# Reviewing a minibinder against a SUKH-4 immunity protein

The target is a SUKH-4 immunity protein from an actinomycete toxin-antitoxin system, or possibly one domain of it: MTDSDAILKAWEPENTIPYPREEWLDEFPAPAAAYPVVDFLPIDMSAVFTAYLEGARFDLYSRINLDMGPDGTLALAVIGAVPDDRDDMLFCLDTDSGRILLLGVGDGTLELVNSTFKALTEFLYHFALFIDADTGGFGRAKRAKALRATLNAIDPEALADRESWWNVALMQLGSKA

The starting design is a 76-residue minibinder: LRGKDINIRVVVTFSNDGGDTTVTITITISDDDGDDEEVKVITVTVPNDDDDPETALLLVLRLSRRNYRLFFFFFR

Predicted structure:
């Protein structure tokens, strides 16, 4: 478990934004164990995640009622977006389960990102550490392999599908740009 | 402070023409005010094979994510 001081240092205080942790714990069925220990998110994590939604189509922390017909409905809270696609690719908290989903409004897709909101923040923490320590070159691929092992220990479901969001991100760390 | 609720409905329909399955995705977006409803329609063709067409659709859509540029991981 990662403590709040380590998280804040890794994300830097000026690159954080609060989320309404206590209000959500009171309002949403999702268990308290699904939440991070902190009440803030990073504003940016490279091109992987952004909570900076000013000017985008959807407001940060807005609520989405997603109706999938026979597949049911979900009550979601927007916590961020893919930076290159802020209007269409949204990271959402499933308020009933505590899972984090990637909702593709532009293409009608939905996929699991993390089993819990807590796990998402731990992934973002470890990616921040990786980026901060990066020196490039062939050492990057070895460090990316170690990062994958660390992330798999935290949330194996997030990495089970080779085409999942985090696997896409990890694959890019191992390739030359 | 709570923002307005957004309602999104996703309807997926399948149509088979013998060689391929055509998937039509209709996305309806509105807020609780009910004023502005947006409808987006996407058509995707997936191969007819022994696999579940829903799985094939997800794979096609997910492969486009390999084109997201996460370059900033590498510039330190």

The site has two main parts. The binder's first strand pairs with the target's backbone from Arg63 to Asp67, beside hydrophobic Ile64, Leu66 and Val105. The binder's helix passes the target's acidic Glu111, Asp161 and Glu163, and its aromatic-rich tail reaches a helical surface around target Ile131, Trp165 and Leu173.

Every structure and binding outcome here comes from computation rather than experiment. Each trial modifies the current lead, initially the starting design.

## Trial 1: Leu61→Arg

Leu61→Arg leaves predicted binding essentially where it was. This helix position keeps its contact with target Thr109 and adds a hydrogen bond to the Gly108 backbone. Binder Arg62 and Arg66 lose salt bridges, perhaps cancelling the gain. The change is not kept.

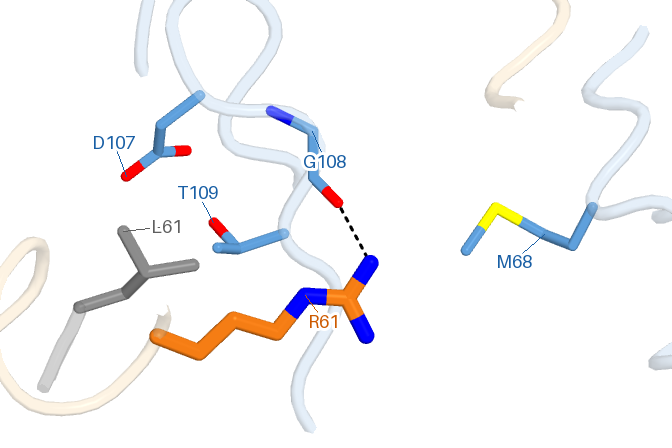
Leu61→Arg beside target Gly108 and Thr109, with the old side chain gray, the new one orange and target residues blue. Dashes in these pictures mark polar contacts in a single prediction; the text counts only contacts that most of the models share.

## Trial 2: Asp5→Ile/Tyr68→Arg

The Asp5→Ile/Tyr68→Arg variant parallels the current lead in predicted binding. In the first strand, Ile5 rests against target Arg63, which the aspartate only grazed. In the tail, Arg68 trades tyrosine's packing against target Val82, Asp84, Asp85 and Trp165 for a salt bridge to Asp85. The two effects cannot be separated, and neither change is retained.

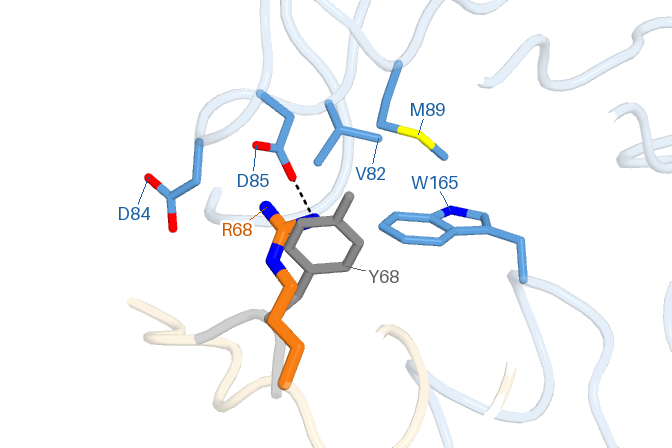
Tyr68→Arg among target Val82, Asp84, Asp85 and Trp165.

## Trial 3: Ile8→Met/Arg9→Lys

Set against the current lead, Ile8→Met/Arg9→Lys is indistinguishable in modelled binding. Met8 preserves the strand pairing and contacts with target Leu66 and Val105, exchanging Ile64 for Leu103. Lys9 lies against target Asp67, as arginine did. Both keep their chemical character, which may explain the tolerance. The lead stands.

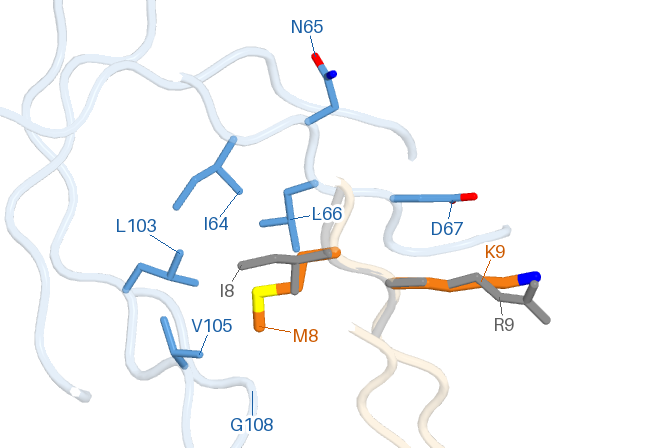
Ile8→Met/Arg9→Lys near target Ile64, Leu66, Asp67, Leu103 and Val105.

## Trial 4: Phe74→Ala/Arg76→Gln

Phe74→Ala/Arg76→Gln hardly moves predicted binding. At the tail's end, Ala74 gives up only a glancing contact with target Arg140. Gln76 brushes target Gly136, Gly137 and Arg140, where arginine had no stable partner. Little is exchanged, and neither change is kept.

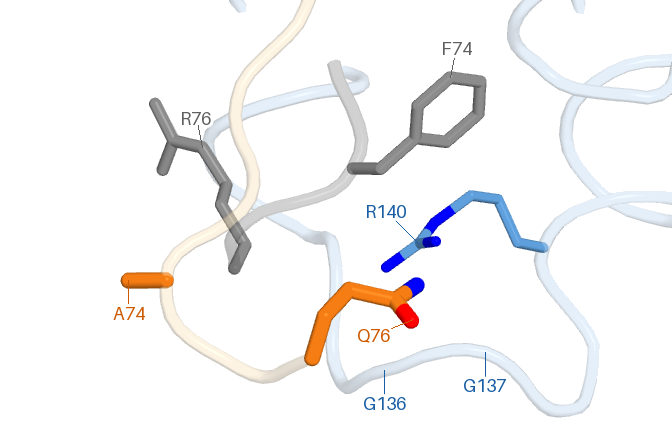
Phe74→Ala/Arg76→Gln near target Gly136, Gly137 and Arg140, with the old binder overlaid on the new pose.

## Trial 5: Arg9→Lys

Arg9→Lys alone matches the current lead in computed binding. Either long, positive side chain lies against target Asp67, so arginine's guanidinium group appears unnecessary. Arg9 stays.

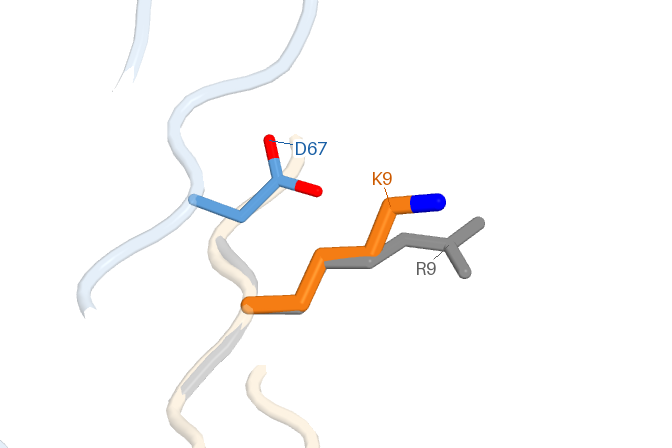
Arg9→Lys beside target Asp67.

## Trial 6: Phe74→Thr

Compared with the current lead, Phe74→Thr shows no clear difference in predicted binding. Threonine skims target Gly136 and Arg140, engaging little more than the ring did. The lead is unchanged.

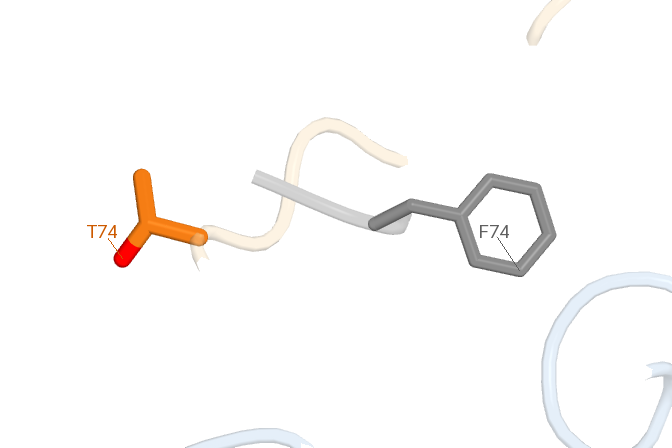
Phe74→Thr, with the old binder overlaid on the new pose and no target residue close enough to draw.

## Trial 7: Asp5→Glu/Phe74→Asn

Asp5→Glu/Phe74→Asn pushes predicted binding neither way. Glu5 remains peripheral, grazing target Arg63 and now Asn65, while Asn74 finds no lasting partner. Binder Phe75 picks up target Ile131 and Asp134 without evident benefit, and both changes are dropped.

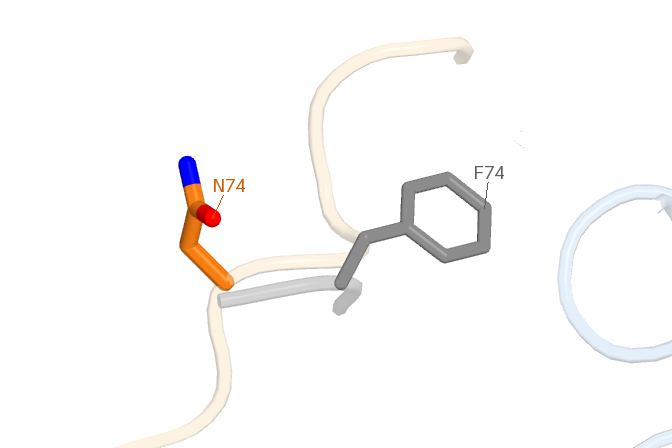
Phe74→Asn, with the old binder overlaid on the new pose and no target residue within drawing range.

## Trial 8: Arg76→Gly

The Arg76→Gly variant is expected to bind about as well as the current lead. Neither terminal residue holds on to the target, so the side chain seems dispensable. The lead stands.

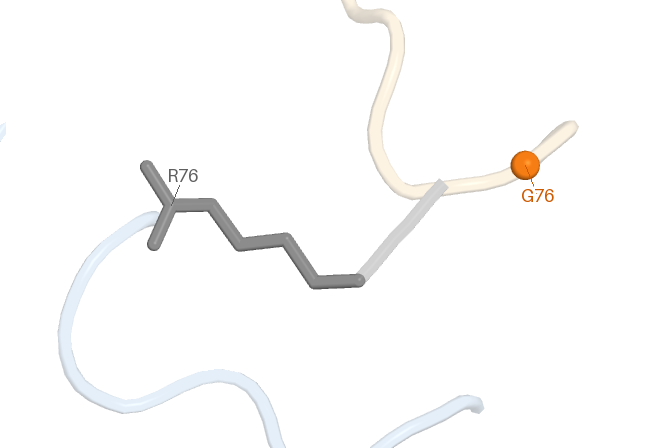
Arg76→Gly, with the old binder overlaid on the new pose and no target residue near enough to show.

## Trial 9: Phe73→Gly/Phe74→Ile

Set against the current lead, Phe73→Gly/Phe74→Ile is superior in predicted binding. Gly73 surrenders the ring's contacts with target Ile131 and Leu173, but position 74 now packs against Ile131. Binder Phe75 gains target Phe130 and Ile131, and binder Leu70 gains Val168.

Glycine's flexibility may let the tail settle more fully onto this hydrophobic surface, though neither change is tested alone. The pair becomes the current lead.

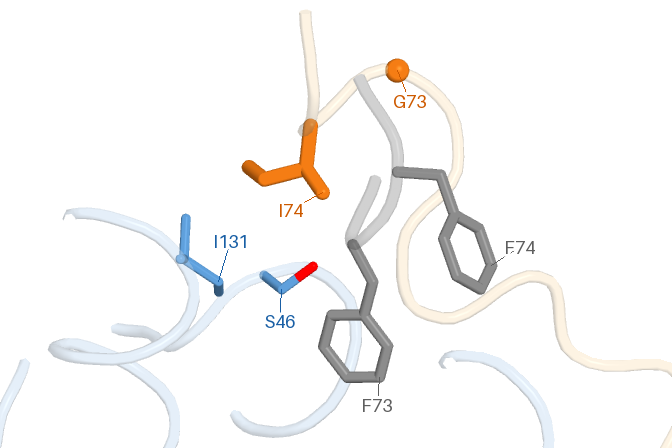
Phe73→Gly/Phe74→Ile near target Ser46 and Ile131, with the old binder overlaid on the new pose.

## Trial 10: Ile25→Gln

Ile25→Gln pushes predicted binding sharply downward. This second-strand position only brushed target Asp107 and Gly108, and glutamine adds a hydrogen bond to the Gly108 backbone. Elsewhere, contacts are both gained and lost, including the loss of binder Lys40's bond to target Gly106.

The contacts do not explain so large a drop. Isoleucine may support the binder's own fold, and it stays.

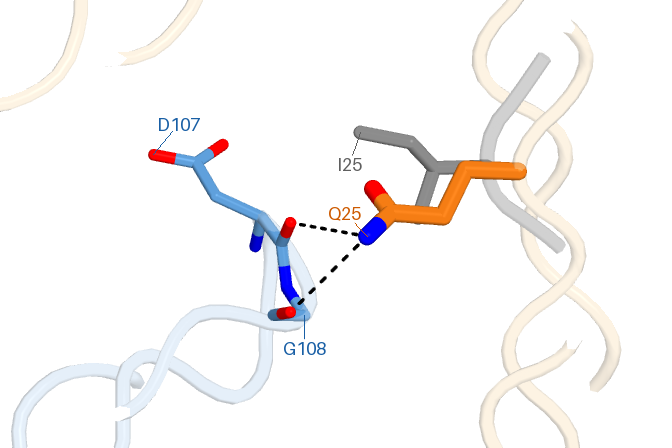
Ile25→Gln beside target Asp107 and Gly108.

## Trial 11: Ile6→Arg/Arg66→Lys

The Ile6→Arg/Arg66→Lys variant underperforms the current lead in modelled binding. Arg6 keeps the strand pairing and its contact with target Phe58, but loses Ile64. It hydrogen-bonds to target Arg57's backbone while sitting near that residue's positive charge. In the tail, Lys66 loses the salt bridge to target Glu163, and the pose shifts.

Repulsion, lost packing or the missing bridge could each contribute. Neither change is kept.

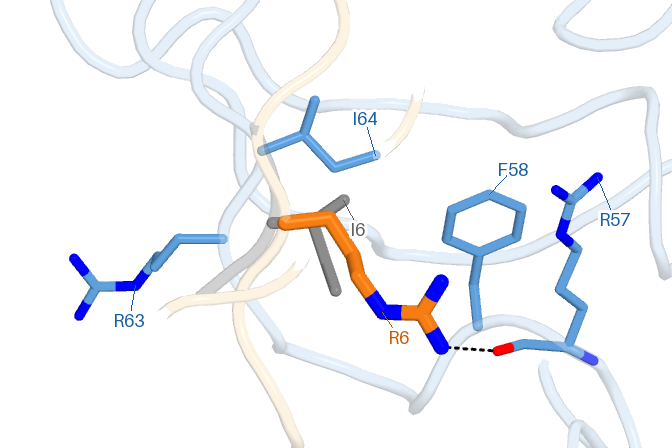
Ile6→Arg among target Arg57, Phe58, Arg63 and Ile64.

## Trial 12: Arg62→Lys

Beside the current lead, Arg62→Lys comes out level in predicted binding. From the helix, lysine keeps the salt bridge to target Asp161, loses the one to Glu111, and lies against Glu111 and Glu163. This acidic patch seems to accept either positive residue. Arg62 remains.

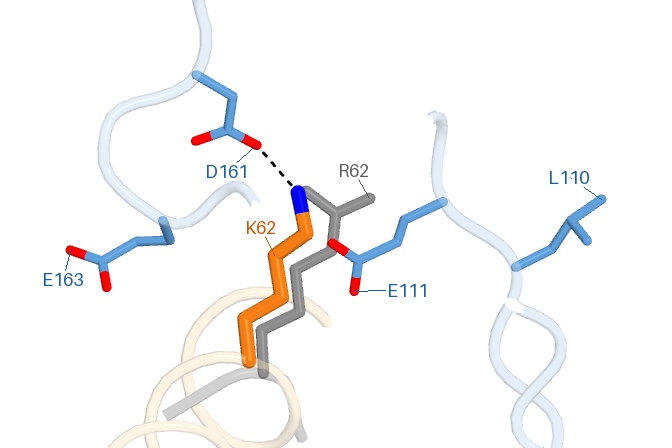
Arg62→Lys facing target Glu111, Asp161 and Glu163.

## Trial 13: Arg65→Leu/Ile74→Gln

Arg65→Leu/Ile74→Gln pushes computed binding downward. Just past the helix, Leu65 cannot reproduce arginine's hydrogen bond to target Thr109 or salt bridge to Glu111, and merely grazes Asp107. Polar Gln74 lets go of target Ile131. Either chemical mismatch could be responsible, and both changes are discarded.

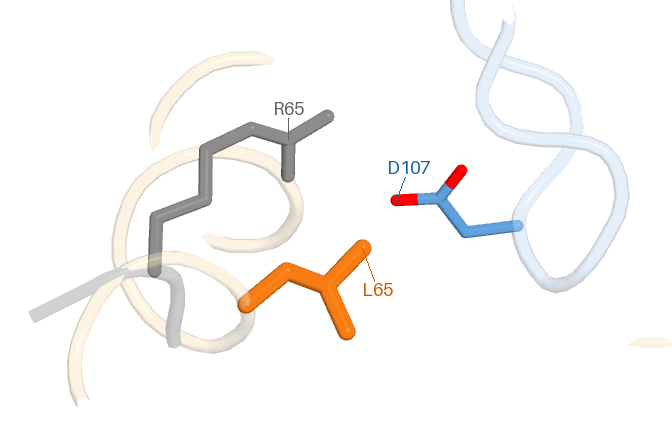
Arg65→Leu near target Asp107, with the old binder overlaid on the new pose.

## Trial 14: Ile8→Trp

The Ile8→Trp variant falls far below the current lead in predicted binding. Isoleucine fitted against target Ile64, Leu66 and Val105 within the paired strand. With tryptophan, the complex cannot be modelled reliably, so its contacts are uncertain. Since flexible methionine was tolerated, the rigid indole is probably too bulky. Ile8 stays.

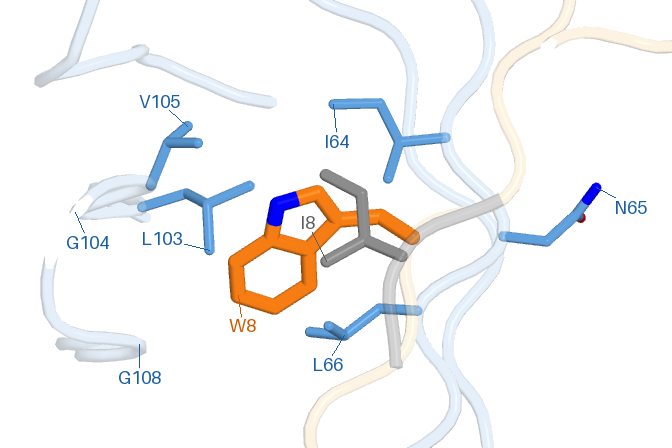
Ile8→Trp near target Ile64, Leu66, Leu103 and Val105.

## Trial 15: Phe71→Tyr

Set against the current lead, Phe71→Tyr is inferior in predicted binding. In the lead, this tail ring nestles among target Ser46, Val48, Phe127, Ile131, Ala169, Gln172 and Leu173. Tyrosine only skims Gln172, Ser175 and Ala177, and binder Tyr68 loses target Asp84 and Asp85. The largely nonpolar pocket may not accommodate a hydroxyl. Phe71 stays.

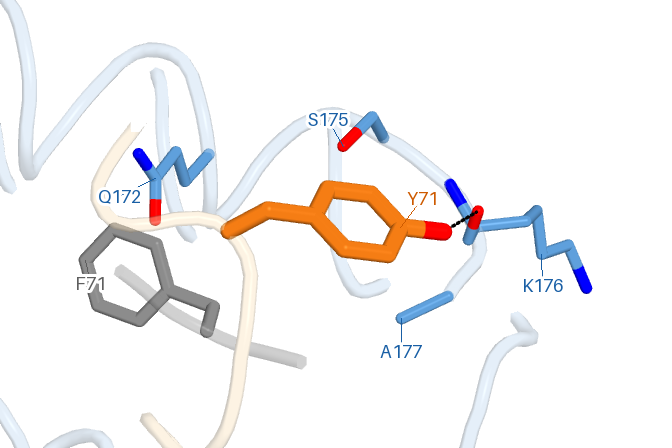
Phe71→Tyr near target Gln172, Ser175 and Ala177, with the old binder overlaid on the new pose.

## Trial 16: Phe71→Asn

Phe71→Asn pushes expected binding downward. The small, polar amide keeps none of the ring's pocket contacts, and binder Tyr68 loses its backbone hydrogen bond to target Gln172. Together with tyrosine, this suggests the pocket needs nonpolar bulk. The change is dropped.

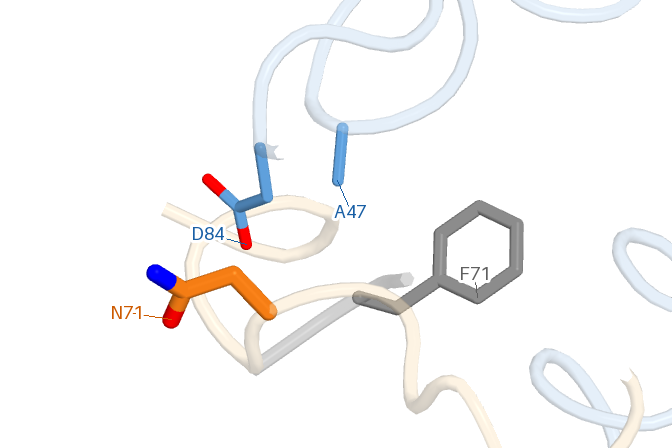
Phe71→Asn near target Ala47 and Asp84, with the old binder overlaid on the new pose.

## Trial 17: Ser64→Leu

The Ser64→Leu variant outperforms the current lead in predicted binding. At the helix's end, serine had no regular partner, and leucine only brushes target Asp107. Binder Arg62 switches its salt bridges from target Glu111 and Asp161 to Glu163, binder Arg65 bonds to the Glu163 backbone, and binder Val10 gains target Met68.

Leucine's own contact hardly explains the gain. It may instead stabilize or reposition the helix. This variant becomes the current lead.

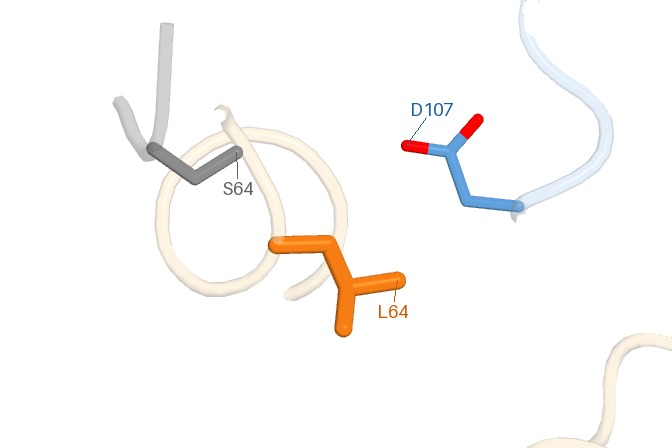
Ser64→Leu near target Asp107, with the old binder overlaid on the new pose.

## Trial 18: Tyr68→Arg

Measured only in the model, Tyr68→Arg binds less well than the current lead. Arginine abandons tyrosine's site at target Val82, Asp84, Asp85 and Trp165 for Met89, Thr109 and a salt bridge with Glu111. The pose shifts, and binder Arg66 loses its bridge to target Asp85.

In trial 2, with Ile5 and the original tail, arginine stayed at Asp85 without a net cost, so its effect seems to depend on context. Tyr68 remains.

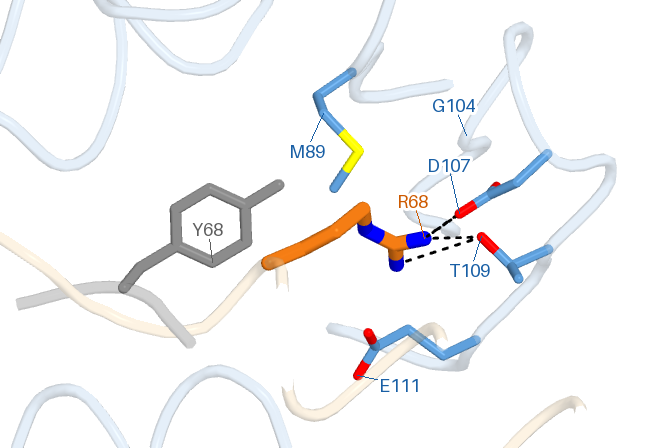
Tyr68→Arg near target Met89, Thr109 and Glu111, with the old binder shown by its former side chain.

## The final design

The best design overall carries Ser64→Leu/Phe73→Gly/Phe74→Ile: LRGKDINIRVVVTFSNDGGDTTVTITITISDDDGDDEEVKVITVTVPNDDDDPETALLLVLRLLRRNYRLFFGIFR

Its predicted binding is far stronger than the starting design's, and its interface is modelled with confidence.

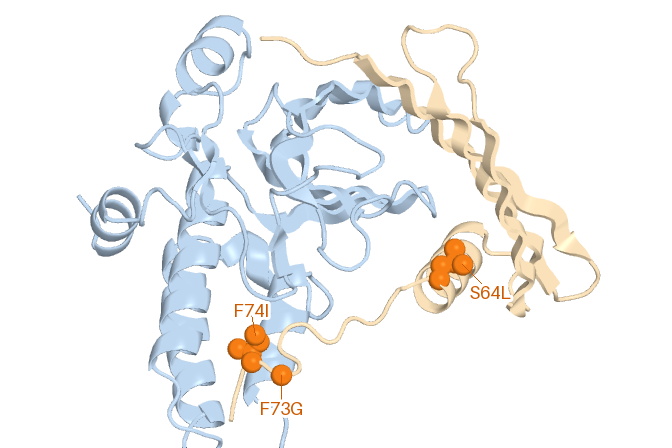
The final complex, with the target pale blue, the binder pale orange and side chains that differ from the start as orange spheres.

## What this target wants

Along the target's Arg63–Asp67 strand, the predictions favor backbone pairing through binder positions 6, 8 and 10, with moderately sized aliphatic side chains. Position 8 accepts isoleucine or methionine, and position 9 arginine or lysine. Ile25 is worth preserving despite its slight contact.

In the tail, they favor phenylalanine at 71 for the pocket around target Phe127, Ile131 and Leu173, and tyrosine at 68 against Asp85 and Trp165. Leu70 and Phe75 extend the hydrophobic packing, and Gly73 and Ile74 are best kept as a pair. Position 76 appears permissive.

Between these regions, the models favor leucine at 64, with positive side chains at 62, 65 and 66 facing target Glu163 and Asp85. They argue against tryptophan at 8, glutamine at 25, tyrosine or asparagine at 71, and arginine at 68 in the final design. Ile6→Arg/Arg66→Lys and Arg65→Leu/Ile74→Gln are disfavored as pairs. An added hydrogen bond or salt bridge does not, by itself, ensure better predicted binding.